Interviewer: What surface of the target does the binder cover?

Designer: One face of a β-sheet, with aromatic side chains set among small and polar ones. The target is a lactococcin 972 family bacteriocin from Streptomycetaceae. Every structure and outcome we discuss is computed, not measured.

Interviewer: The target's sequence is: MAAASLAGISVVGISGTAHAGTTGSVSISVPGCIGHLNLAPNWAYGHLDSYTTTCWLTVFDRNDQTGKVSSQTISYGPGGSGDTGQFYHDSVVHAVAMAISNGSQSNDTAWYH

The starting design, a 64-residue minibinder, is: MKKYLAWLINKDGEIKFAAVEAEDAKAAVKKIIAKQKGKRYKIFLPAADDDDDDELDEEYQFDN

The predicted pose of the binder on its target:
């Protein structure tokens, strides 16, 4: 079994030293917009589907040791879609979250390590 | 006047949405800060609602 992109960790990655985070997909919506936060063990990205309006999606990365938050926003008009870049996360230090808006309404996920 | 969209994140990780009308991003941030009544937020302005290039994906911090 190969661990994705976690080189060196896959050889000895049975310990907590890899600190692999939550995996899965989380979906949130507001009228006209759907966002997906896709989580791999140590990275994540957002996907925005815009249907009837212009939509914005932002992915956040929070360093729980420093409190620093960074982000990337994407936006598409009706019928558009696309992905953010990748953000690092793990079970210990870096958490990720996602928020979406249609310009007047908003929704957001929890923070995932 | 332009419409600015913003995310506000507090120390507990709560994410709030704000939309304000302002002449530029700095004015938008001032209006948002005035509404927060002494709470500390990190403010992210992901984009304006029109084609003006005054909007930037910026992080502002303030402390009361």
């Amino acid at each position: 079994m190969a661990a994705a992109s976690l080189a060196g960790i896959s050889v000895v990655g049975i310990s907590g030293t890899a600190h692999a985070g939550t995996t899965g997909s989380v979906s949130i919506s507001v009228p006209g917009c759907i966002g997906h936060l896709n989580l791999a063990p140590n990275w994540a990205y957002g996907h925005l589907d815009s249907y009837t309006t212009t939509c914005w999606l932002t992915v956040f990365d929070r360093n729980d040791q420093t409190g620093k938050v960074s982000s990337q926003t994407i936006s598409y008009g009706p019928g558009g879609s696309g992905d953010t870049g990748q953000f690092y996360h793990d079970s210990v230090v870096h958490a990720v979250a996602m928020a979406i808006s249609n310009g007047s309404q908003s929704n957001d996920t929890a923070w995932y390590h | 006047m332009k419409k600015y969209l913003a995310w506000l994140i507090n120390k507990d990780g709560e994410i709030k949405f704000a939309a304000v009308e302002a002449e530029d991003a700095k004015a938008a941030v001032k209006k948002i800060i005035a509404k927060q009544k002494g709470k500390r937020y990190k403010i992210f302005l992901p984009a304006a609602d029109d084609d003006d290039d005054d909007e930037l994906d910026e992080e502002y911090q303030f402390d009361n």

How do they meet?

Designer: Mainly through three binder strands. The first carries Lys3, Leu5, Trp7 and Ile9; the second, Gly13, Ile15 and Phe17; the third, Lys42, Phe44, Pro46 and Ala47. Their footprint includes the target's Trp56, Phe60 and Trp111. Each candidate modifies the best design so far, the working design, and is compared with it.

Interviewer: Does Lys3→Tyr bring stronger predicted binding than the starting design has?

Designer: No, predicted binding is about the same. Lysine hydrogen-bonds to the backbone of the target's Gly103, in a loop, and tyrosine does likewise. The ring adds no new contact.

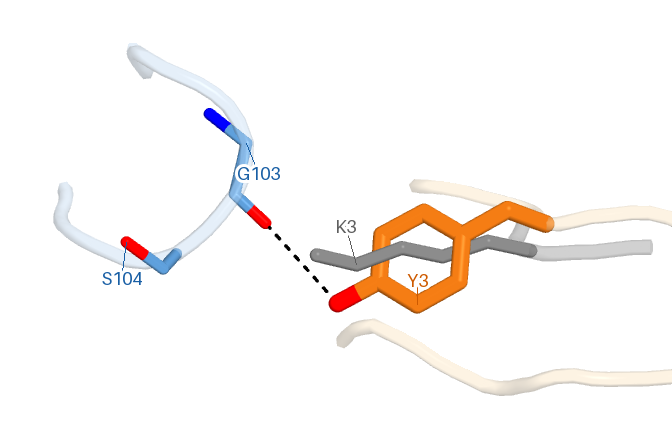
Lys3→Tyr near the target's Gly103 and Ser104, with the old side chain gray, the new one orange and target residues blue. Dashes in these pictures mark polar contacts in a single prediction; the discussion ignores those that don't recur across predictions.

Interviewer: True or false: with Lys3→His + Asp57→Leu, the binder is predicted to bind less well.

Designer: False; it is expected to bind about as well. Histidine also keeps the bond to the target's Gly103, and binder loop position 57 has no steady contact before or after. The binder's Phe44 loses touch with the target's Ser71, at no evident cost.

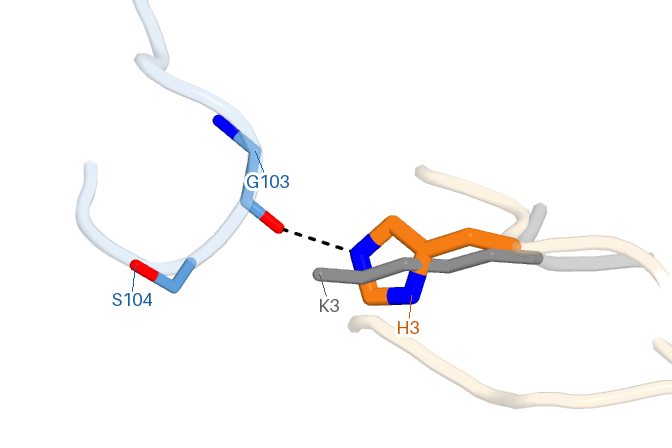
Lys3→His beside the target's Gly103 and Ser104.

Interviewer: Does Lys3→Arg + Asp52→Ser reduce predicted binding?

Designer: No, it increases it, and this becomes the working design. The contacts don't explain why: arginine makes the same bond to the target's Gly103, and neither residue at binder loop position 52 touches the target steadily. Neither substitution can take the credit alone.

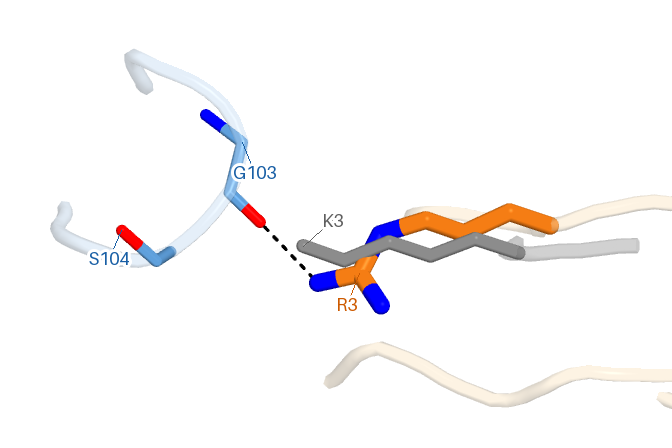
Lys3→Arg with the target's Gly103 and Ser104.

Interviewer: What's the likely effect of Trp7→Phe + Ala47→Asp?

Designer: A predicted loss in binding. The binder's Trp7 lies across the target's Thr58, Phe60, Ala99, Ile100, Ser101 and Ser106, and hydrogen-bonds to Thr58. Phenylalanine, smaller and lacking the ring NH, gives up that bond and both serines. Position 47 only grazes the target's Trp56 either way, so I suspect the tryptophan's removal, though the new charge could contribute.

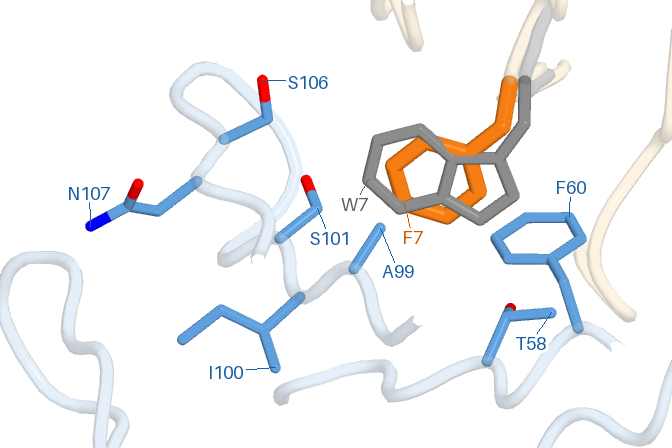
Trp7→Phe among the target's Thr58, Phe60, Ala99, Ile100, Ser101 and Ser106.

Interviewer: Up, down or flat: where does Leu5→Val + Pro46→Val take binding?

Designer: Down, in the prediction. The binder's Leu5 reaches the target's Trp56 and Gly103, while the shorter valine reaches only Gly103, which the binder's Phe17 now leaves. Position 46 still meets the target's Thr73, and the binder's Glu59 gains a hydrogen bond there. Lost nonpolar cover may outweigh that bond.

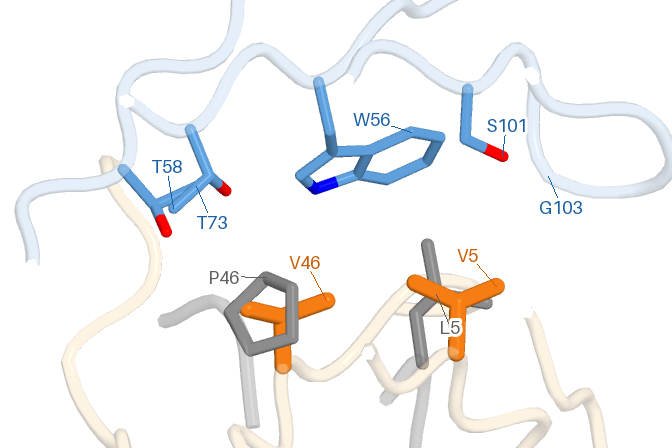
Leu5→Val and Pro46→Val with the target's Trp56, Thr73 and Gly103.

Interviewer: Is Phe44→Gln expected to strengthen binding?

Designer: No, predicted binding weakens. Phenylalanine rests against the target's Phe60 and Val69. Glutamine trades both for a hydrogen bond to the target's Ser71, and the binder's Ile9 slips off the target's Trp111. A polar group, which can bond just as readily with water, seems poor compensation on this hydrophobic patch.

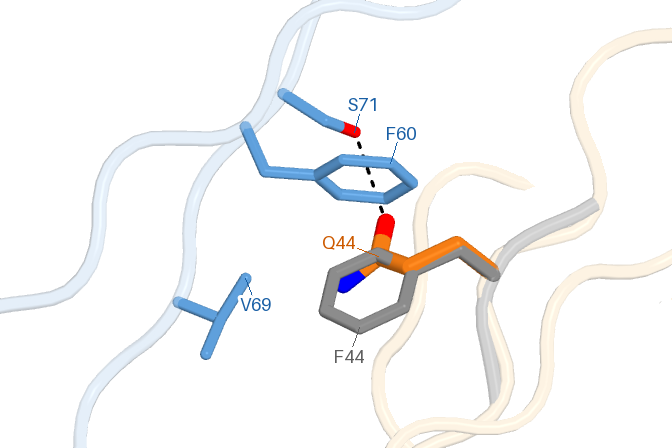
Phe44→Gln facing the target's Phe60, Val69 and Ser71.

Interviewer: True or false: Ile15→Met + Ala47→Ile falls short of the working design.

Designer: True; it is predicted to bind far less well. Methionine keeps isoleucine's contacts with the target's Phe60, Asp108 and Trp111. The binder's Ile47 gains a backbone hydrogen bond to the target's Trp56, while its Phe17 loses the target's Gly103. That hardly explains so large a drop. Methionine's flexibility or the added bulk at 47 could be responsible.

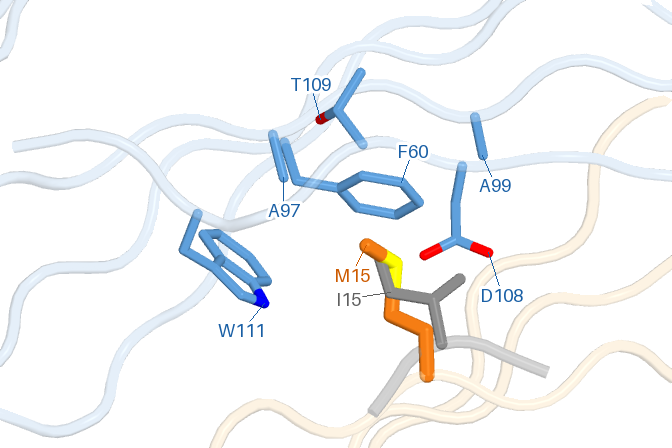
Ile15→Met near the target's Phe60, Asp108 and Trp111.

Interviewer: Does Phe17→Ser reduce binding?

Designer: Yes, the prediction is lower. The ring covers the target's Ser101, Gly103, Ser104 and Ser106, whereas serine offers just a hydrogen bond to Ser106. Small residues leave backbone accessible to a flat ring, so even this polar stretch appears to reward broad coverage.

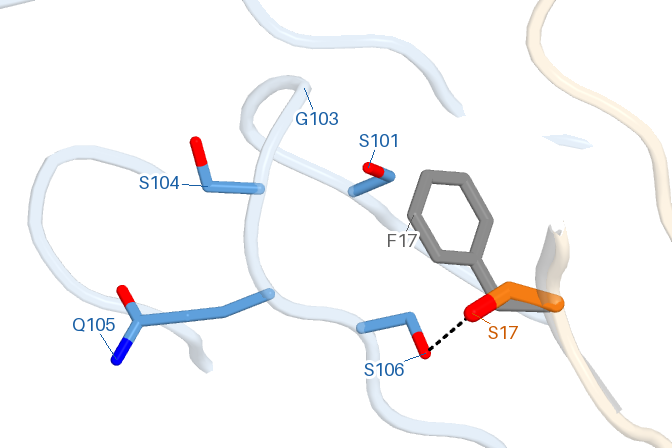
Phe17→Ser alongside the target's Ser101, Gly103, Ser104 and Ser106.

Interviewer: What should we expect from Leu5→Arg?

Designer: Likely a loss in predicted binding. Arginine touches the target's Trp56 and Gly103 just as leucine does, so the contacts alone don't account for it. Presumably a flexible, charged side chain pays more to leave water and settle there than a compact nonpolar one.

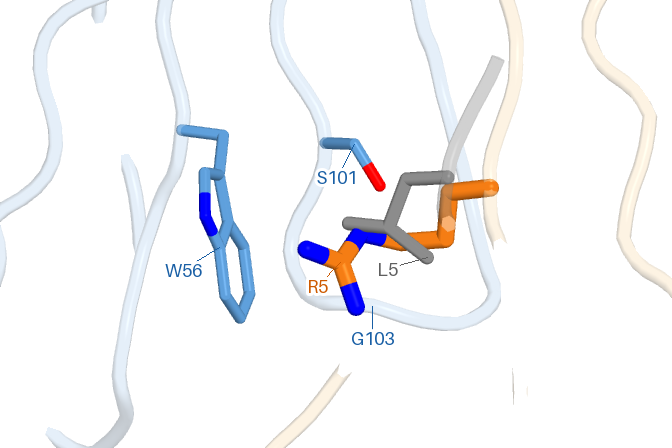
Leu5→Arg with the target's Trp56, Ser101 and Gly103.

Interviewer: Up, down or flat for Trp7→Thr + Lys42→Asn?

Designer: Far down, with no reliable placement of the binder predicted, so I can't describe new contacts. The pair removes the tryptophan's broad footprint and the lysine that leans on the target's Val69. Threonine is probably too small to replace the double ring, but the two effects aren't separable.

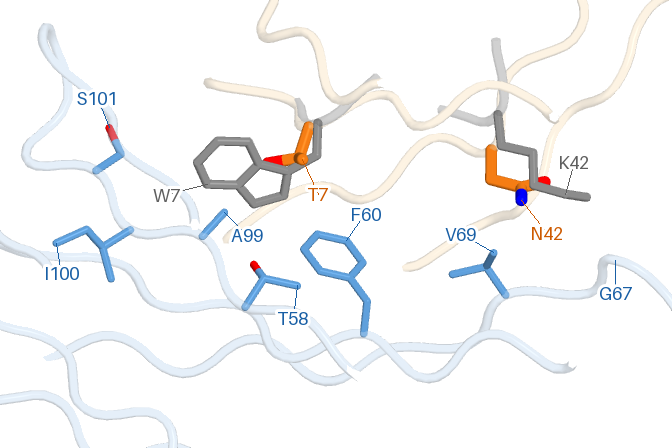
Trp7→Thr and Lys42→Asn with the target's Thr58, Phe60, Val69 and Ala99.

Interviewer: Does Pro46→Phe bring stronger binding?

Designer: Yes, much stronger binding is predicted, and it becomes the working design. Proline, in the binder's third strand, touches only the target's Thr73. Phenylalanine keeps that and also reaches the target's Trp56. Burying one aromatic surface against another plausibly explains the gain, and removing proline also restores a backbone NH, which generally suits a strand.

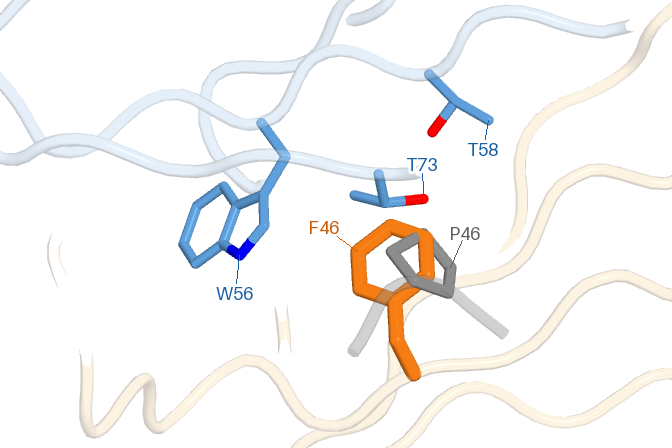
Pro46→Phe beside the target's Trp56, Thr58 and Thr73.

Interviewer: True or false: Asp54→Glu + Glu55→Lys leaves the binder binding less well.

Designer: False; predicted binding stays about level. In the binder's loop, position 54 keeps its backbone-to-backbone hydrogen bond with the target's Ser75. Lys55 loses glutamate's hydrogen bond to the target's Gln72 but still lies against it and adds the target's Ile74. The binder's Glu59 also meets Gln72. Gains and losses may cancel, and the working design stays.

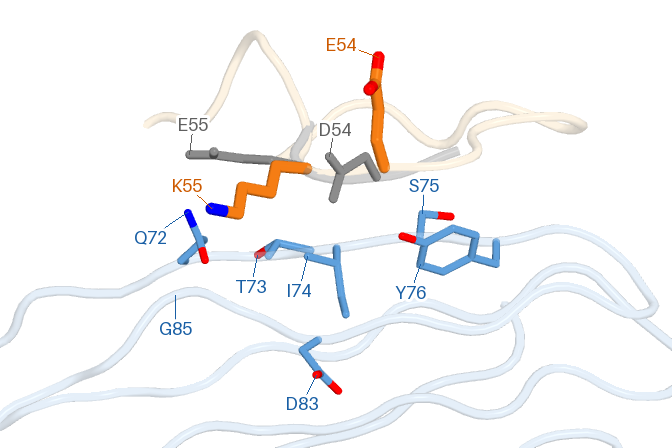
Asp54→Glu and Glu55→Lys along the target's Gln72, Ile74 and Ser75.

Interviewer: Does Phe46→Lys + Ala48→Ser reduce binding?

Designer: Yes, sharply, in the prediction. Lysine holds the target's Thr73 but misses its Trp56, which binder position 48 touches as either alanine or serine. The binder's Glu59 gains a hydrogen bond to the target's Ser71, and its Phe17 loses the target's Gly103. The missing ring at 46 is my leading suspect.

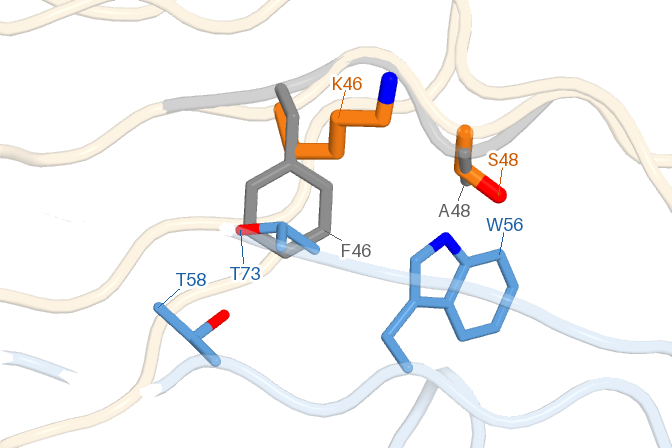
Phe46→Lys and Ala48→Ser near the target's Trp56, Thr58 and Thr73.

Interviewer: What's the likely effect of Phe44→Leu + Phe46→Tyr?

Designer: A large predicted loss. In the working design, Phe44 spans the target's Phe60, Val69 and Ser71; leucine retains only Phe60. Tyrosine keeps the target's Thr73 but loses its Trp56, and the binder's Ile9 parts from the target's Trp111. Both substitutions look conservative, yet contact thins at both sites.

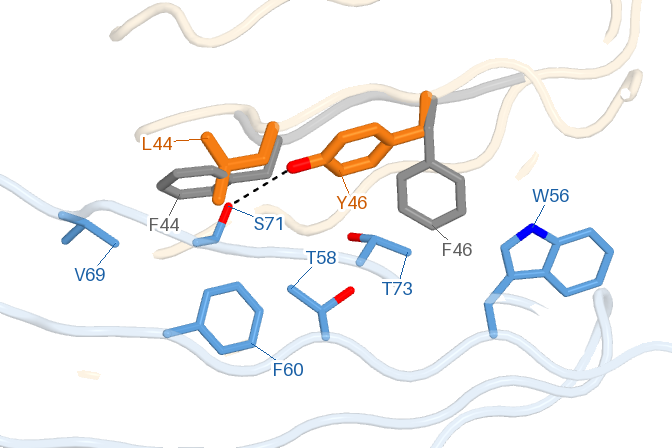
Phe44→Leu and Phe46→Tyr with the target's Trp56, Phe60, Val69, Ser71 and Thr73.

Interviewer: Up, down or flat with Ile15→Thr + Phe46→Pro?

Designer: Far down, and the prediction no longer settles on a trustworthy complex. Restoring proline undoes the earlier gain, but the previous working design has a defined interface with proline and differs from this candidate only at 15. That implicates threonine, probably too small and polar to replace isoleucine against the target's Phe60 and Trp111.

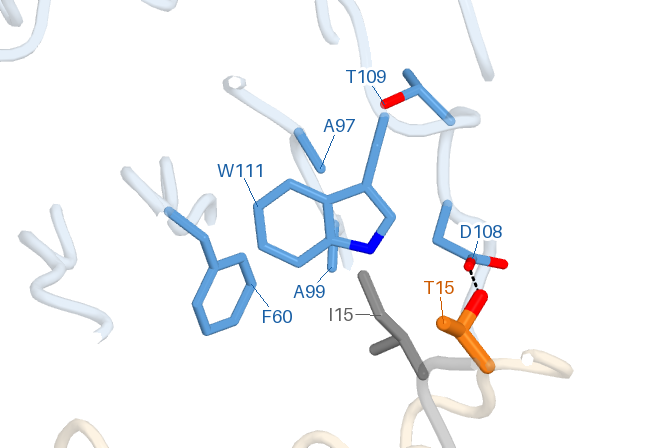
Ile15→Thr with the target's Phe60, Asp108 and Trp111.

Interviewer: Does Phe44→Met + Phe46→Tyr strengthen binding?

Designer: No, predicted binding weakens greatly. Methionine preserves the contacts with the target's Phe60, Val69 and Ser71. Tyrosine keeps the target's Thr73 and hydrogen-bonds to Ser71, but again misses Trp56, and the binder's Ile9 again loses the target's Trp111. The hydroxyl may draw the ring away from Trp56, although both tyrosine candidates also change position 44.

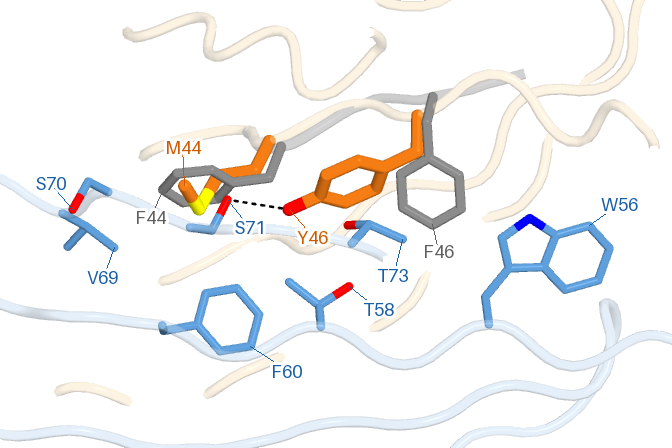
Phe44→Met and Phe46→Tyr facing the target's Trp56, Phe60, Val69, Ser71 and Thr73.

Interviewer: True or false: with Glu55→Ile, the binder no longer binds as well.

Designer: False; it is predicted to bind better and becomes the working design. Isoleucine gives up the hydrogen bond to the target's Gln72 but nestles against Gln72 and Ile74. The binder's Ser52 and Asp54 now touch the target's Tyr76, and its Asp53 bonds backbone to backbone with the target's Ser75. Lysine reaches Ile74 too, in a candidate with no gain, so the benefit may lie in a branched, nonpolar side chain settling the whole loop.

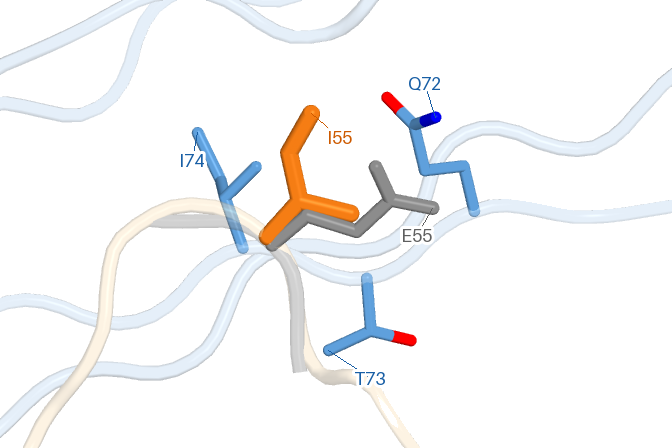
Glu55→Ile beside the target's Gln72, Thr73 and Ile74.

Interviewer: Does Asp54→Ile reduce binding?

Designer: Yes, predicted binding drops. Aspartate has the backbone bond to the target's Ser75 and touches its Tyr76; isoleucine makes no lasting contact. The binder's Ser52, Asp53 and Ile55 lose the target's Tyr76, Ser75 and Gln72, respectively. Since glutamate retains the backbone bond in an earlier candidate, the loop's shape may depend on a polar or unbranched residue here.

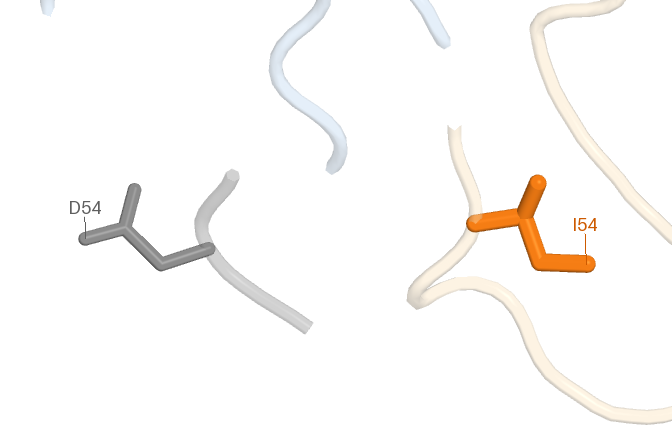
Asp54→Ile, with the old binder laid onto the new pose and no target residue close enough to draw.

Interviewer: What's the likely effect of Asp57→Val?

Designer: A predicted loss. Aspartate has no steady target contact, and valine merely brushes the target's Ser71 and Thr73. Meanwhile the binder's Ser52 leaves the target's Tyr76, and its Asp53 and Asp54 lose their backbone bonds with the target's Ser75. The effect looks indirect. Leucine here is tolerated in an earlier pair, so valine's branching near the backbone, or the loop's newer arrangement, may matter more than the lost charge.

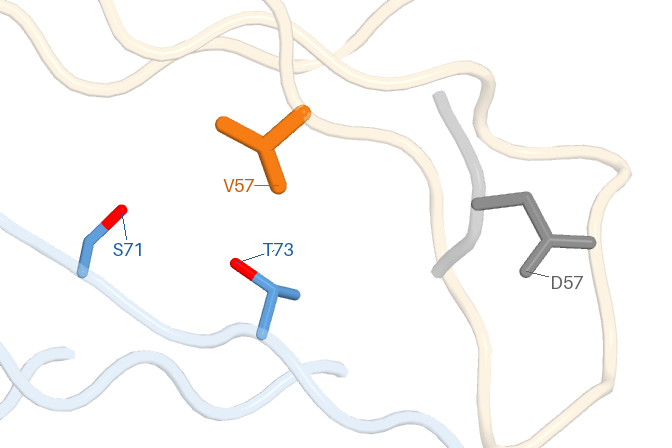
Asp57→Val near the target's Ser71 and Thr73, with the old binder laid onto the new pose.

Interviewer: Which design comes out best overall?

Designer: The one carrying Lys3→Arg + Pro46→Phe + Asp52→Ser + Glu55→Ile. It has a confidently modelled interface and is predicted to bind far better than the start. Its sequence is: MKRYLAWLINKDGEIKFAAVEAEDAKAAVKKIIAKQKGKRYKIFLFAADDDSDDILDEEYQFDN

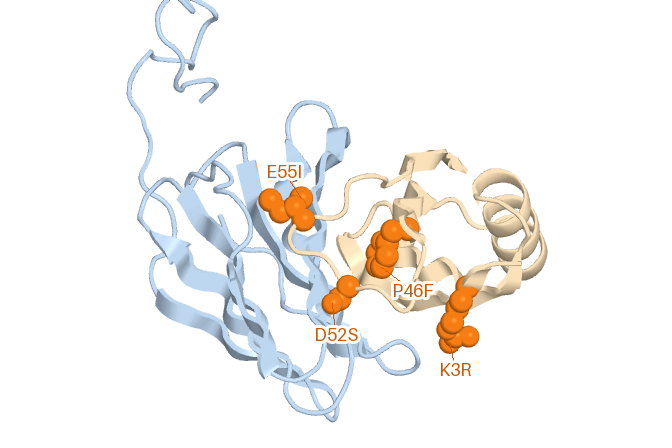
The whole final complex, with the target pale blue, the binder pale orange and the side chains that differ from the start as orange spheres.

Interviewer: So what does this target want from a binder?

Designer: The predictions favor broad aromatic and nonpolar coverage of its sheet. That means tryptophan at binder position 7, hydrogen-bonded to the target's Thr58; phenylalanine at 17 over the target's serine-rich stretch, at 44 against its Phe60 and Val69, and at 46 between its Trp56 and Thr73; and leucine at 5 and isoleucine at 15 against its aromatic rings. Position 3 accepts several side chains that can hydrogen-bond to the target's Gly103 backbone.

They also favor a binder loop that runs along the target's strand from Gln72 to Tyr76, with isoleucine at 55 and the backbone bonds to Ser75 intact. They disfavor shrinking the main anchors, adding charge or polarity at 5, 15, 44 or 46, trading a ring's coverage for a lone hydrogen bond, and placing β-branched hydrophobic residues at 54 or 57, where they appear to unseat the loop.